Engineer: The target is a STAS-like domain-containing protein from Lactobacillales: MVIIDVKKEIDFVNNNDSGLELNKTIKSFFDKGQRVIVSFNGITEVSSSFVNSAFIELLNDYSFSYIRENLGFKNSNKQINELIKNRFTFEISNVHSY

The starting antibody Fv, with heavy (HC) and light (LC) chains each numbered sequentially, is: VH: QVQLQESGPGLVKPSETLSLTCTVSGGSITGLDVSWGWIRQPPGKGLEWIGSIFALVLTSYNPSLKSRVTISVDTSKNQFSLKMNSMTAADTAVYYCARALLGLGGDEHPFLSLSIDYWGQGTLVTVSS VL: QSALTQPPSVSGAPGQRVAISCTGSSANIGAGNSVHWYQQLPRTAPKLLIYGNSKRPSGVPDRFSGSQSGTSASLVITGLQPEDEADYFCQSENPRLDIIVFGTGTKVTVL

Co-folded model of the target and the binder:
Amino acid sequence: MVIIDVKKEIDFVNNNDSGLELNKTIKSFFDKGQRVIVSFNGITEVSSSFVNSAFIELLNDYSFSYIRENLGFKNSNKQINELIKNRFTFEISNVHSY
Amino acid sequence: QVQLQESGPGLVKPSETLSLTCTVSGGSITGLDVSWGWIRQPPGKGLEWIGSIFALVLTSYNPSLKSRVTISVDTSKNQFSLKMNSMTAADTAVYYCARALLGLGGDEHPFLSLSIDYWGQGTLVTVSS
Amino acid sequence: QSALTQPPSVSGAPGQRVAISCTGSSANIGAGNSVHWYQQLPRTAPKLLIYGNSKRPSGVPDRFSGSQSGTSASLVITGLQPEDEADYFCQSENPRLDIIVFGTGTKVTVL
């Protein structure tokens, strides 16, 4: 189990691709059989574009069941948690809809 | 306030198919952060999950029952249903419909989880010749 | 997957503390999956009592508390009351297998 500090990762990358970089890091740990916890310590809000590129795009490679077992979130708040939940559920319903 | 009510036959003959319907009131069945499911309890025994449907699209079934179970949703009637083929005496139980809500588990459990926050009253189904 | 193991029964006098264990394995509870608890009063449907290991829904008294450690979870009732006499079930998910697993159930008797 690995903890990723979002504020540290964003600061080190310092570019517009921060969500995509986090996605790649999460995938690399999943490929090693590691569960990942993402920490929002020092962060009070995130954009839907960040959530989409970092987390929602994991649905391209992993089932929602796998993501629920292997991806967690710490040091978060209600706004961030609701955004993540709503983006996952919306994407799941649309990918399987008519 | 969401309420769930099971309806269907109380008696089923061996080898026949059970059909149960759960009617949802006080809320819409079209919520995307919920799972609609069926749980049964044989008399004097514990709870057994049968299956559920998440976000109207993702079905999951108990592996021991999967070959004979189908769960479906009728959004126009605000209902979801259970069909279970090839009933035997071992399937005699109280059948509950239920709603589970998706949430984050909090500081002690940081993962996405489903907890059953509404249960129907239950309906007894007896399998007897 | 096997049911989660609970003691068949526990008992206590009014005002006392009782604890109910829910034992799984490294593959379920020990993997960090959430544990939920349900209270089933005689001849009624189960009711959500504790979710996410330790959270109480609105209307559940604070004498009910939950915790998880290692491969086990625990429900604690302090200040035991006659109305607490019921069956209690733990429940975990196994997201890898896409299944829900209930505990074997514990009857709480108030002496």

Analyst: Every structure and outcome here is a computed prediction, with nothing measured in a lab.

Engineer: What does the first trial, HC V57L/LC G32E, do?

Analyst: It is predicted to bind far more weakly than its parent, the starting design. In CDR-H2, valine rests against target I92 and H96, whereas leucine finds no lasting contact. The CDR-L1 glutamate gains a salt bridge to target R35, but LC A31 loses its backbone hydrogen bond to that arginine.

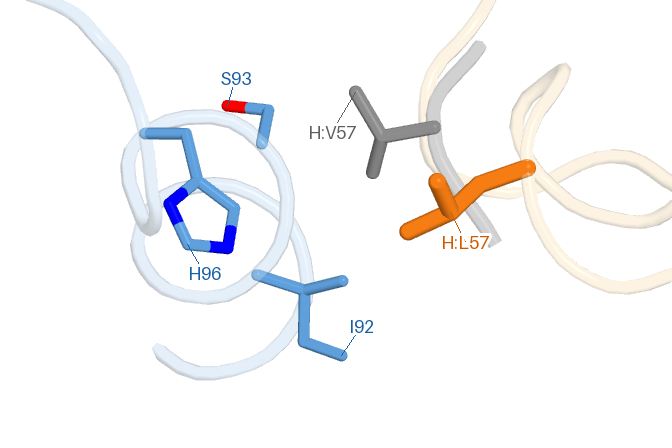
HC V57L, with the old side chain gray, the new one orange, and target I92, S93 and H96 blue. Each close-up shows one of several predicted models, with close polar atoms joined by dashes; the text follows the consensus of the predictions, so the two can differ.

Engineer: What about HC L102M/F111Y, in CDR-H3?

Analyst: Predicted binding is weaker. Methionine keeps target K85 and adds F64. Tyrosine hydrogen-bonds to target R35 and reaches I37, but gives up phenylalanine's contacts with E69 and N70. Neither edit can be blamed alone.

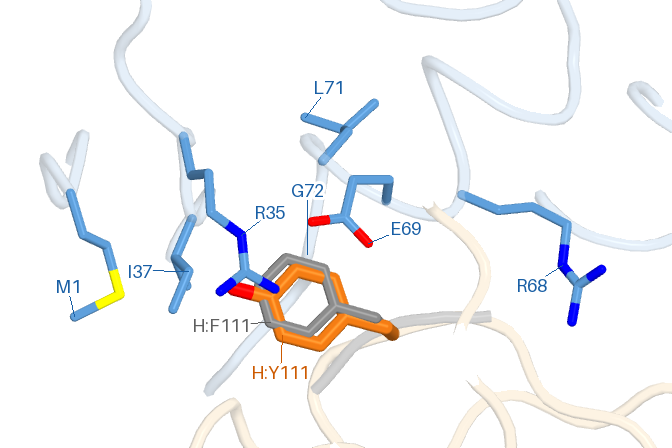
HC F111Y with target R35, I37, E69, L71 and G72.

Engineer: And HC L32F/F111E?

Analyst: That pair is predicted to bind far more weakly. In CDR-H1, phenylalanine adds target T89 to the S93 contact. Glutamate, however, loses the ring's packing along target E69 to G72, and HC P110 leaves target I37 and G72. A charged group probably covers this patch poorly.

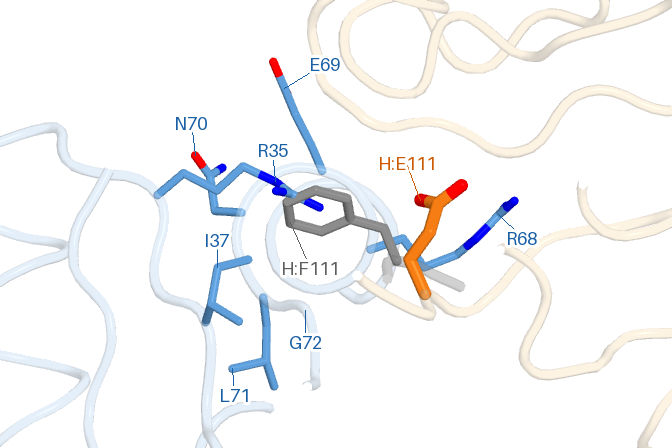
HC F111E beside target R35, I37 and R68 through G72.

Engineer: How does LC G32L fare alone?

Analyst: It is expected to bind more weakly. Leucine reaches target R35 and N70 where glycine has no stable contact, yet the LC A31 hydrogen bond disappears again. Both replacements suggest that a bulky side chain here disturbs the neighbouring backbone.

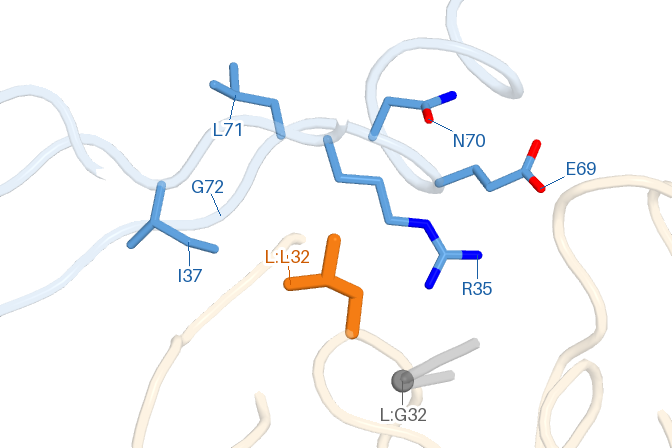
LC G32L with target R35, E69 and N70.

Engineer: What happens with HC L32S/LC P95A?

Analyst: Modelled binding weakens. Serine trades packing against target S93 for a hydrogen bond to T89. In CDR-L3, alanine still meets target E69, but LC R96 stops packing there, perhaps because proline helps position it.

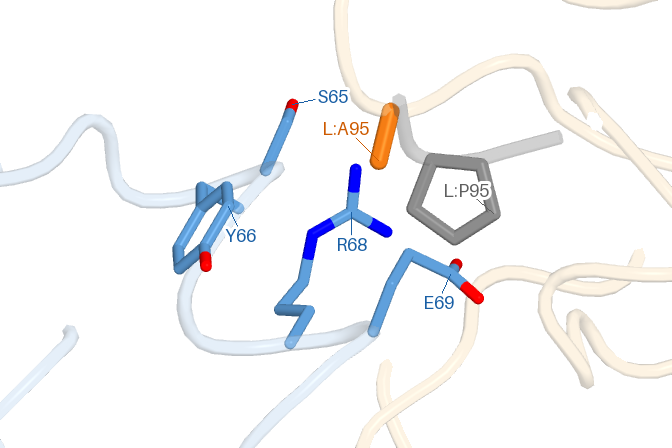
LC P95A near target S65, Y66, R68 and E69.

Engineer: And HC L32V/L112A?

Analyst: The prediction is much weaker binding. Valine touches target T89 instead of S93, while alanine in CDR-H3 loses target F64 and only grazes R68. The antibody shifts, and the backbone hydrogen bond between HC P110 and target F73 breaks. HC L112 may anchor the loop.

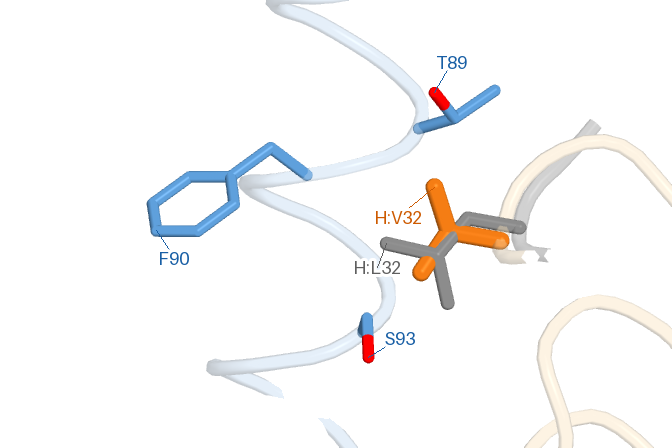
HC L32V with target T89, F90 and S93.

Engineer: What does HC F54L/F111R give?

Analyst: It is predicted to bind more weakly. Leucine in CDR-H2 retains target F64. Arginine hydrogen-bonds to the backbone of target E69, but sacrifices the ring's packing and brings positive charge near target R35, which likely repels it.

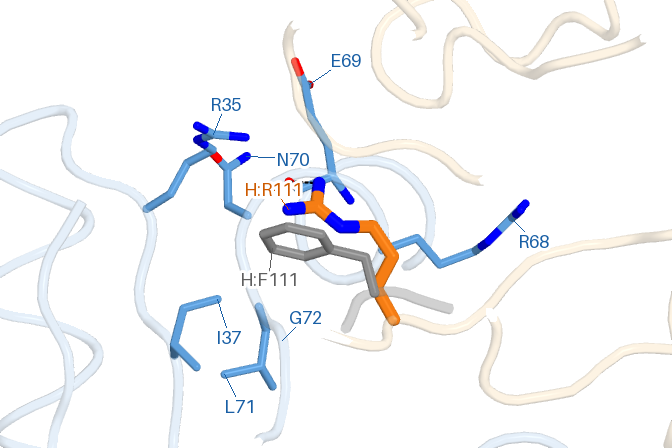
HC F111R among target R35, E69, L71 and G72.

Engineer: How about HC V57L/S113G?

Analyst: Computed binding is far weaker. In the parent, valine meets target I92 and H96, and serine brushes R68. The variant cannot be placed reliably, so its contacts offer no explanation, though glycine might loosen CDR-H3.

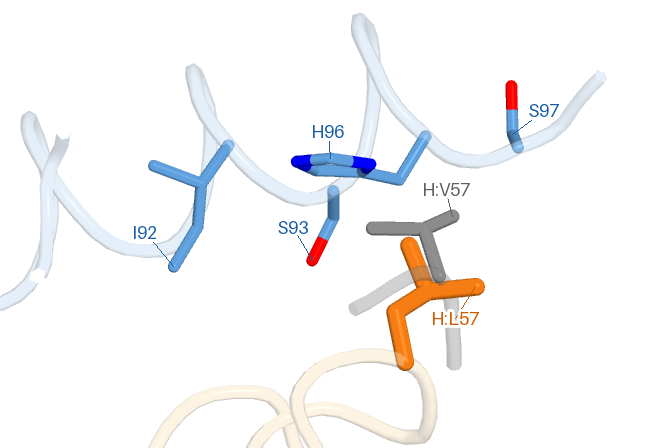
HC V57L with target I92, S93, H96 and S97.

Engineer: What does HC L112I do by itself?

Analyst: It is predicted to bind far more weakly. Leucine lies against target F64 and R68, while isoleucine yields no trustworthy placement. Since they are the same size, shape probably matters: isoleucine branches closer to the backbone.

Before that trial comes HC A55Y/P110M, made on the same parent, which leaves predicted binding about the same. Alanine only skims target I92 and S93, whereas tyrosine covers both and T89. Methionine keeps the backbone bond to target F73 but loses proline's packing, with HC H109 taking over target I37 and K74. Gains and losses may cancel.

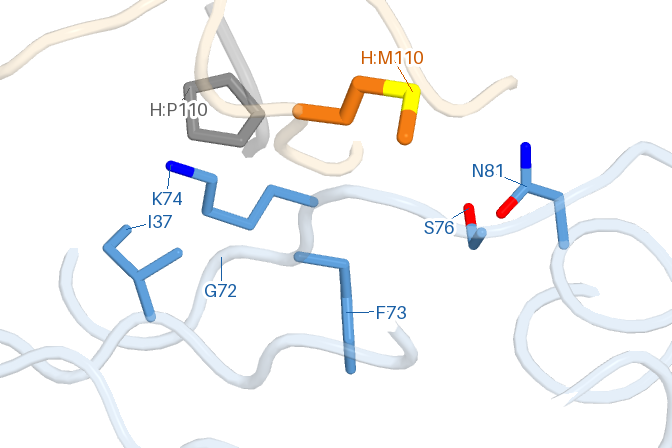
HC P110M with target I37, G72, F73 and K74.

Engineer: So is HC L112I, the trial that follows it, carried forward?

Analyst: No. With predicted binding so much weaker, the parent keeps its leucine.

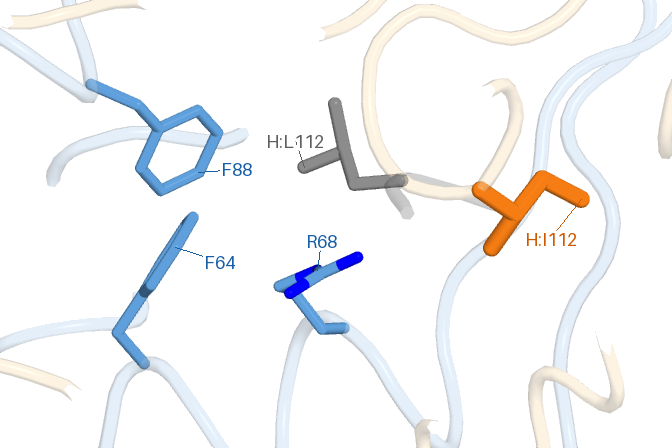
HC L112I beside target F64, R68 and F88.

Engineer: And HC F54T/A55L?

Analyst: Much weaker binding is expected. Threonine removes the ring that meets target F64, and leucine adds bulk near target I92 and S93. With no dependable structure for the complex, the cause stays uncertain.

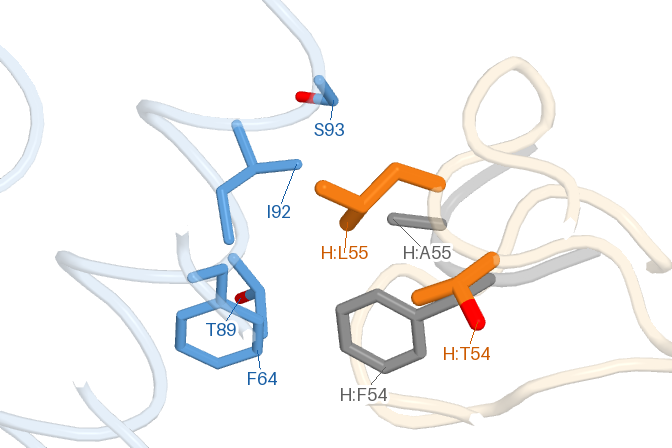
HC F54T/A55L overlaid on the parent's pose, with target F64, T89, I92 and S93.

Engineer: What about HC L104I/H109Y, in CDR-H3?

Analyst: It is predicted to bind more tightly and becomes the parent. Isoleucine keeps target F73 and N81 and adds I84 and K85, suggesting a snugger hydrophobic fit. Neither histidine nor tyrosine holds a lasting contact, but the trial does not separate the two edits.

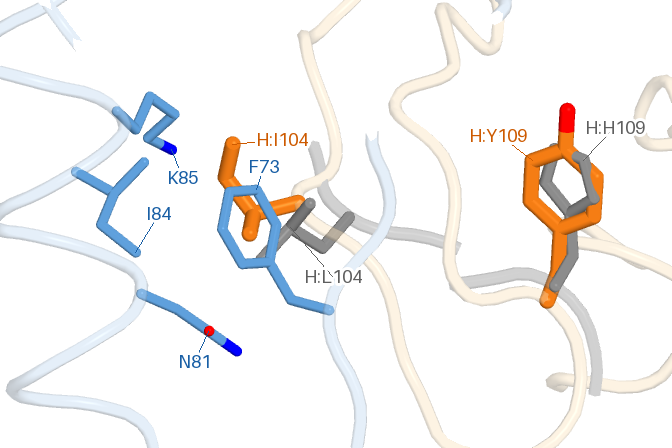
HC L104I/H109Y with target F73, N81, I84 and K85.

Engineer: How does HC G105D/L114I, in the same loop, compare?

Analyst: It is predicted to bind far more weakly than the new parent. Aspartate loses glycine's faint touch on target F73 and N81, isoleucine retains target R68, and HC F111 leaves target M1 and N70. These modest changes do not explain so large a drop.

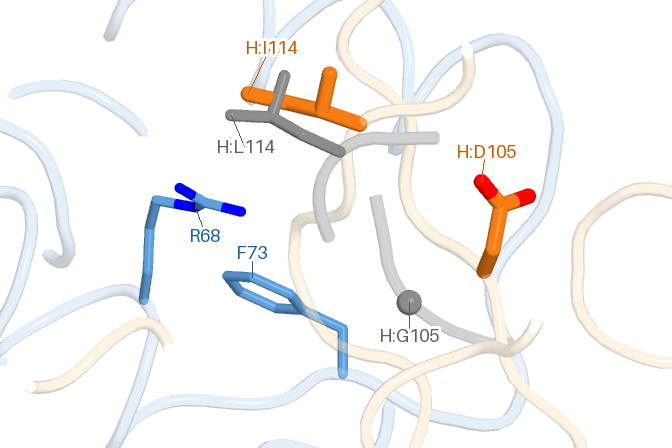
HC G105D/L114I with target R68 and F73.

Engineer: And HC P110Q/L114F?

Analyst: Tighter binding is predicted, so both edits join the parent. Glutamine gives up proline's packing but preserves the backbone bond to target F73, while HC Y109 now reaches target M1 and I37. Phenylalanine replaces leucine against target R68, where a ring might favor the flat, charged group. Either edit could be responsible.

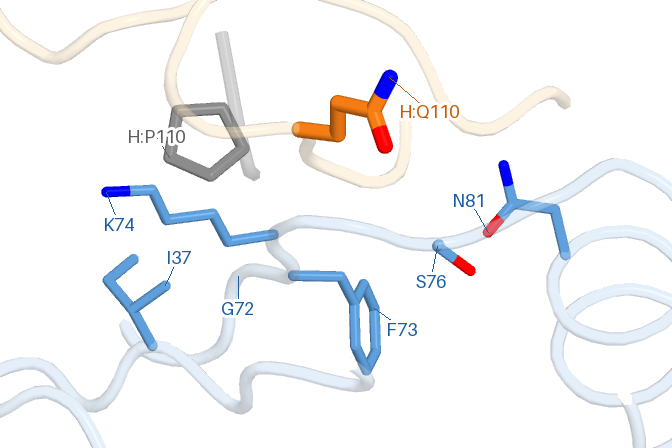
HC P110Q near target I37, F73, K74 and N81.

Engineer: What comes of HC F54L/F111V?

Analyst: This variant is expected to bind more weakly. Leucine keeps target F64 but loses T89. Valine scarcely reaches target R35, L71 and G72, and misses I37. The smaller side chains seem unable to span what the rings cover.

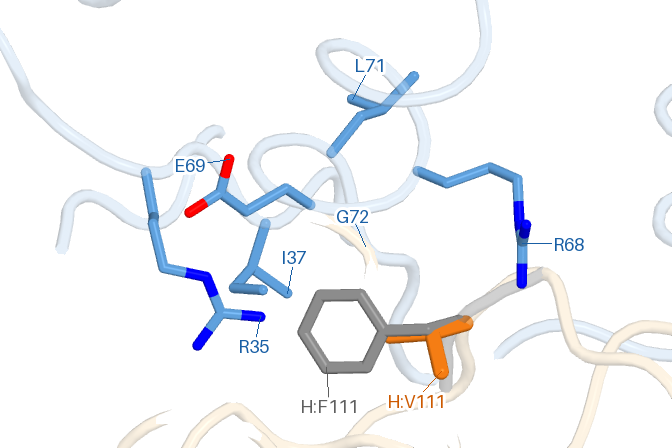
HC F111V with target R35, I37, L71 and G72.

Engineer: And HC L58I/LC P95D?

Analyst: Binding weakens in the prediction. In CDR-H2, isoleucine keeps target I92 but exchanges F64 for H96. Aspartate forms a salt bridge with target R35, yet puts negative charge beside target E69, which loses its salt bridge to LC R96. Repulsion plausibly contributes.

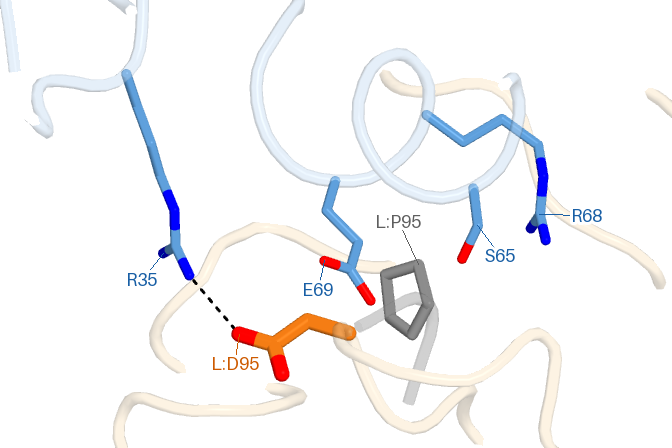
LC P95D beside target R35, R68 and E69.

Engineer: What does HC L112F do?

Analyst: It is predicted to bind more tightly and is carried forward. Phenylalanine keeps leucine's packing against target F64, R68 and F88 and adds K85, although a backbone hydrogen bond to R68 goes. HC Q110 also gains a hydrogen bond to target N81. The ring likely fills this helical surface better than alanine, isoleucine or leucine.

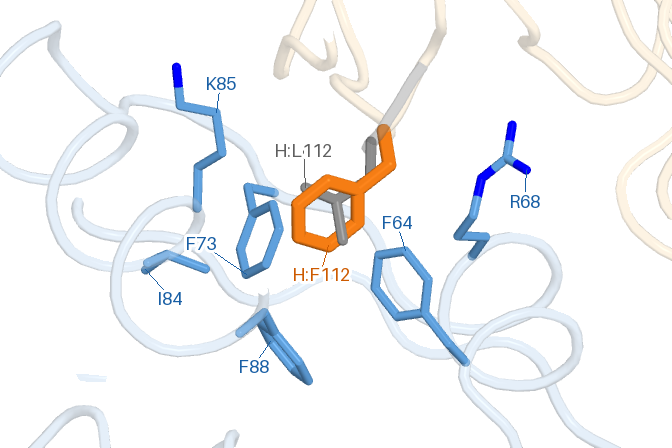
HC L112F with target F64, R68, K85 and F88.

Engineer: Which design is best overall?

Analyst: HC L104I/H109Y/P110Q/L112F/L114F with LC unchanged, predicted to bind far more tightly than the start: VH: QVQLQESGPGLVKPSETLSLTCTVSGGSITGLDVSWGWIRQPPGKGLEWIGSIFALVLTSYNPSLKSRVTISVDTSKNQFSLKMNSMTAADTAVYYCARALLGIGGDEYQFFSFSIDYWGQGTLVTVSS VL: QSALTQPPSVSGAPGQRVAISCTGSSANIGAGNSVHWYQQLPRTAPKLLIYGNSKRPSGVPDRFSGSQSGTSASLVITGLQPEDEADYFCQSENPRLDIIVFGTGTKVTVL

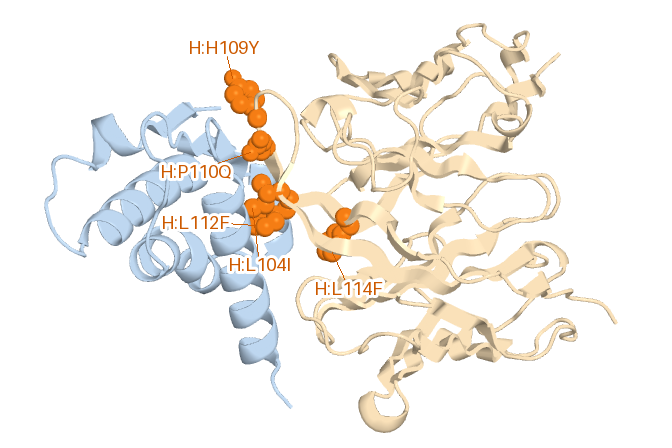
The final complex, with the target pale blue, the binder pale orange and the changed side chains as orange spheres.

Engineer: What does this target want from a binder?

Analyst: The predictions favor a ring-rich CDR-H3 whose backbone pairs with target F73 at HC position 110. HC F112, the one gain isolated by a single edit, meets target F64 and F88. HC Y109 and F111 cover the strands around target I37, HC F114 lies against target R68, and hydrophobic HC I104 reaches target I84. HC L32, F54, V57 and L58 add nonpolar contacts along the helices.

The favored design also pairs charges: HC D33 with target K85, HC E108 with target K74, LC E93 and D98 with target R68, and LC R96 with target E69.

The predictions argue against isoleucine at HC 112 and bulk at LC 32. Paired edits also caution, less firmly, against shrinking HC 112 or replacing HC F54, V57, G105, F111 or LC P95.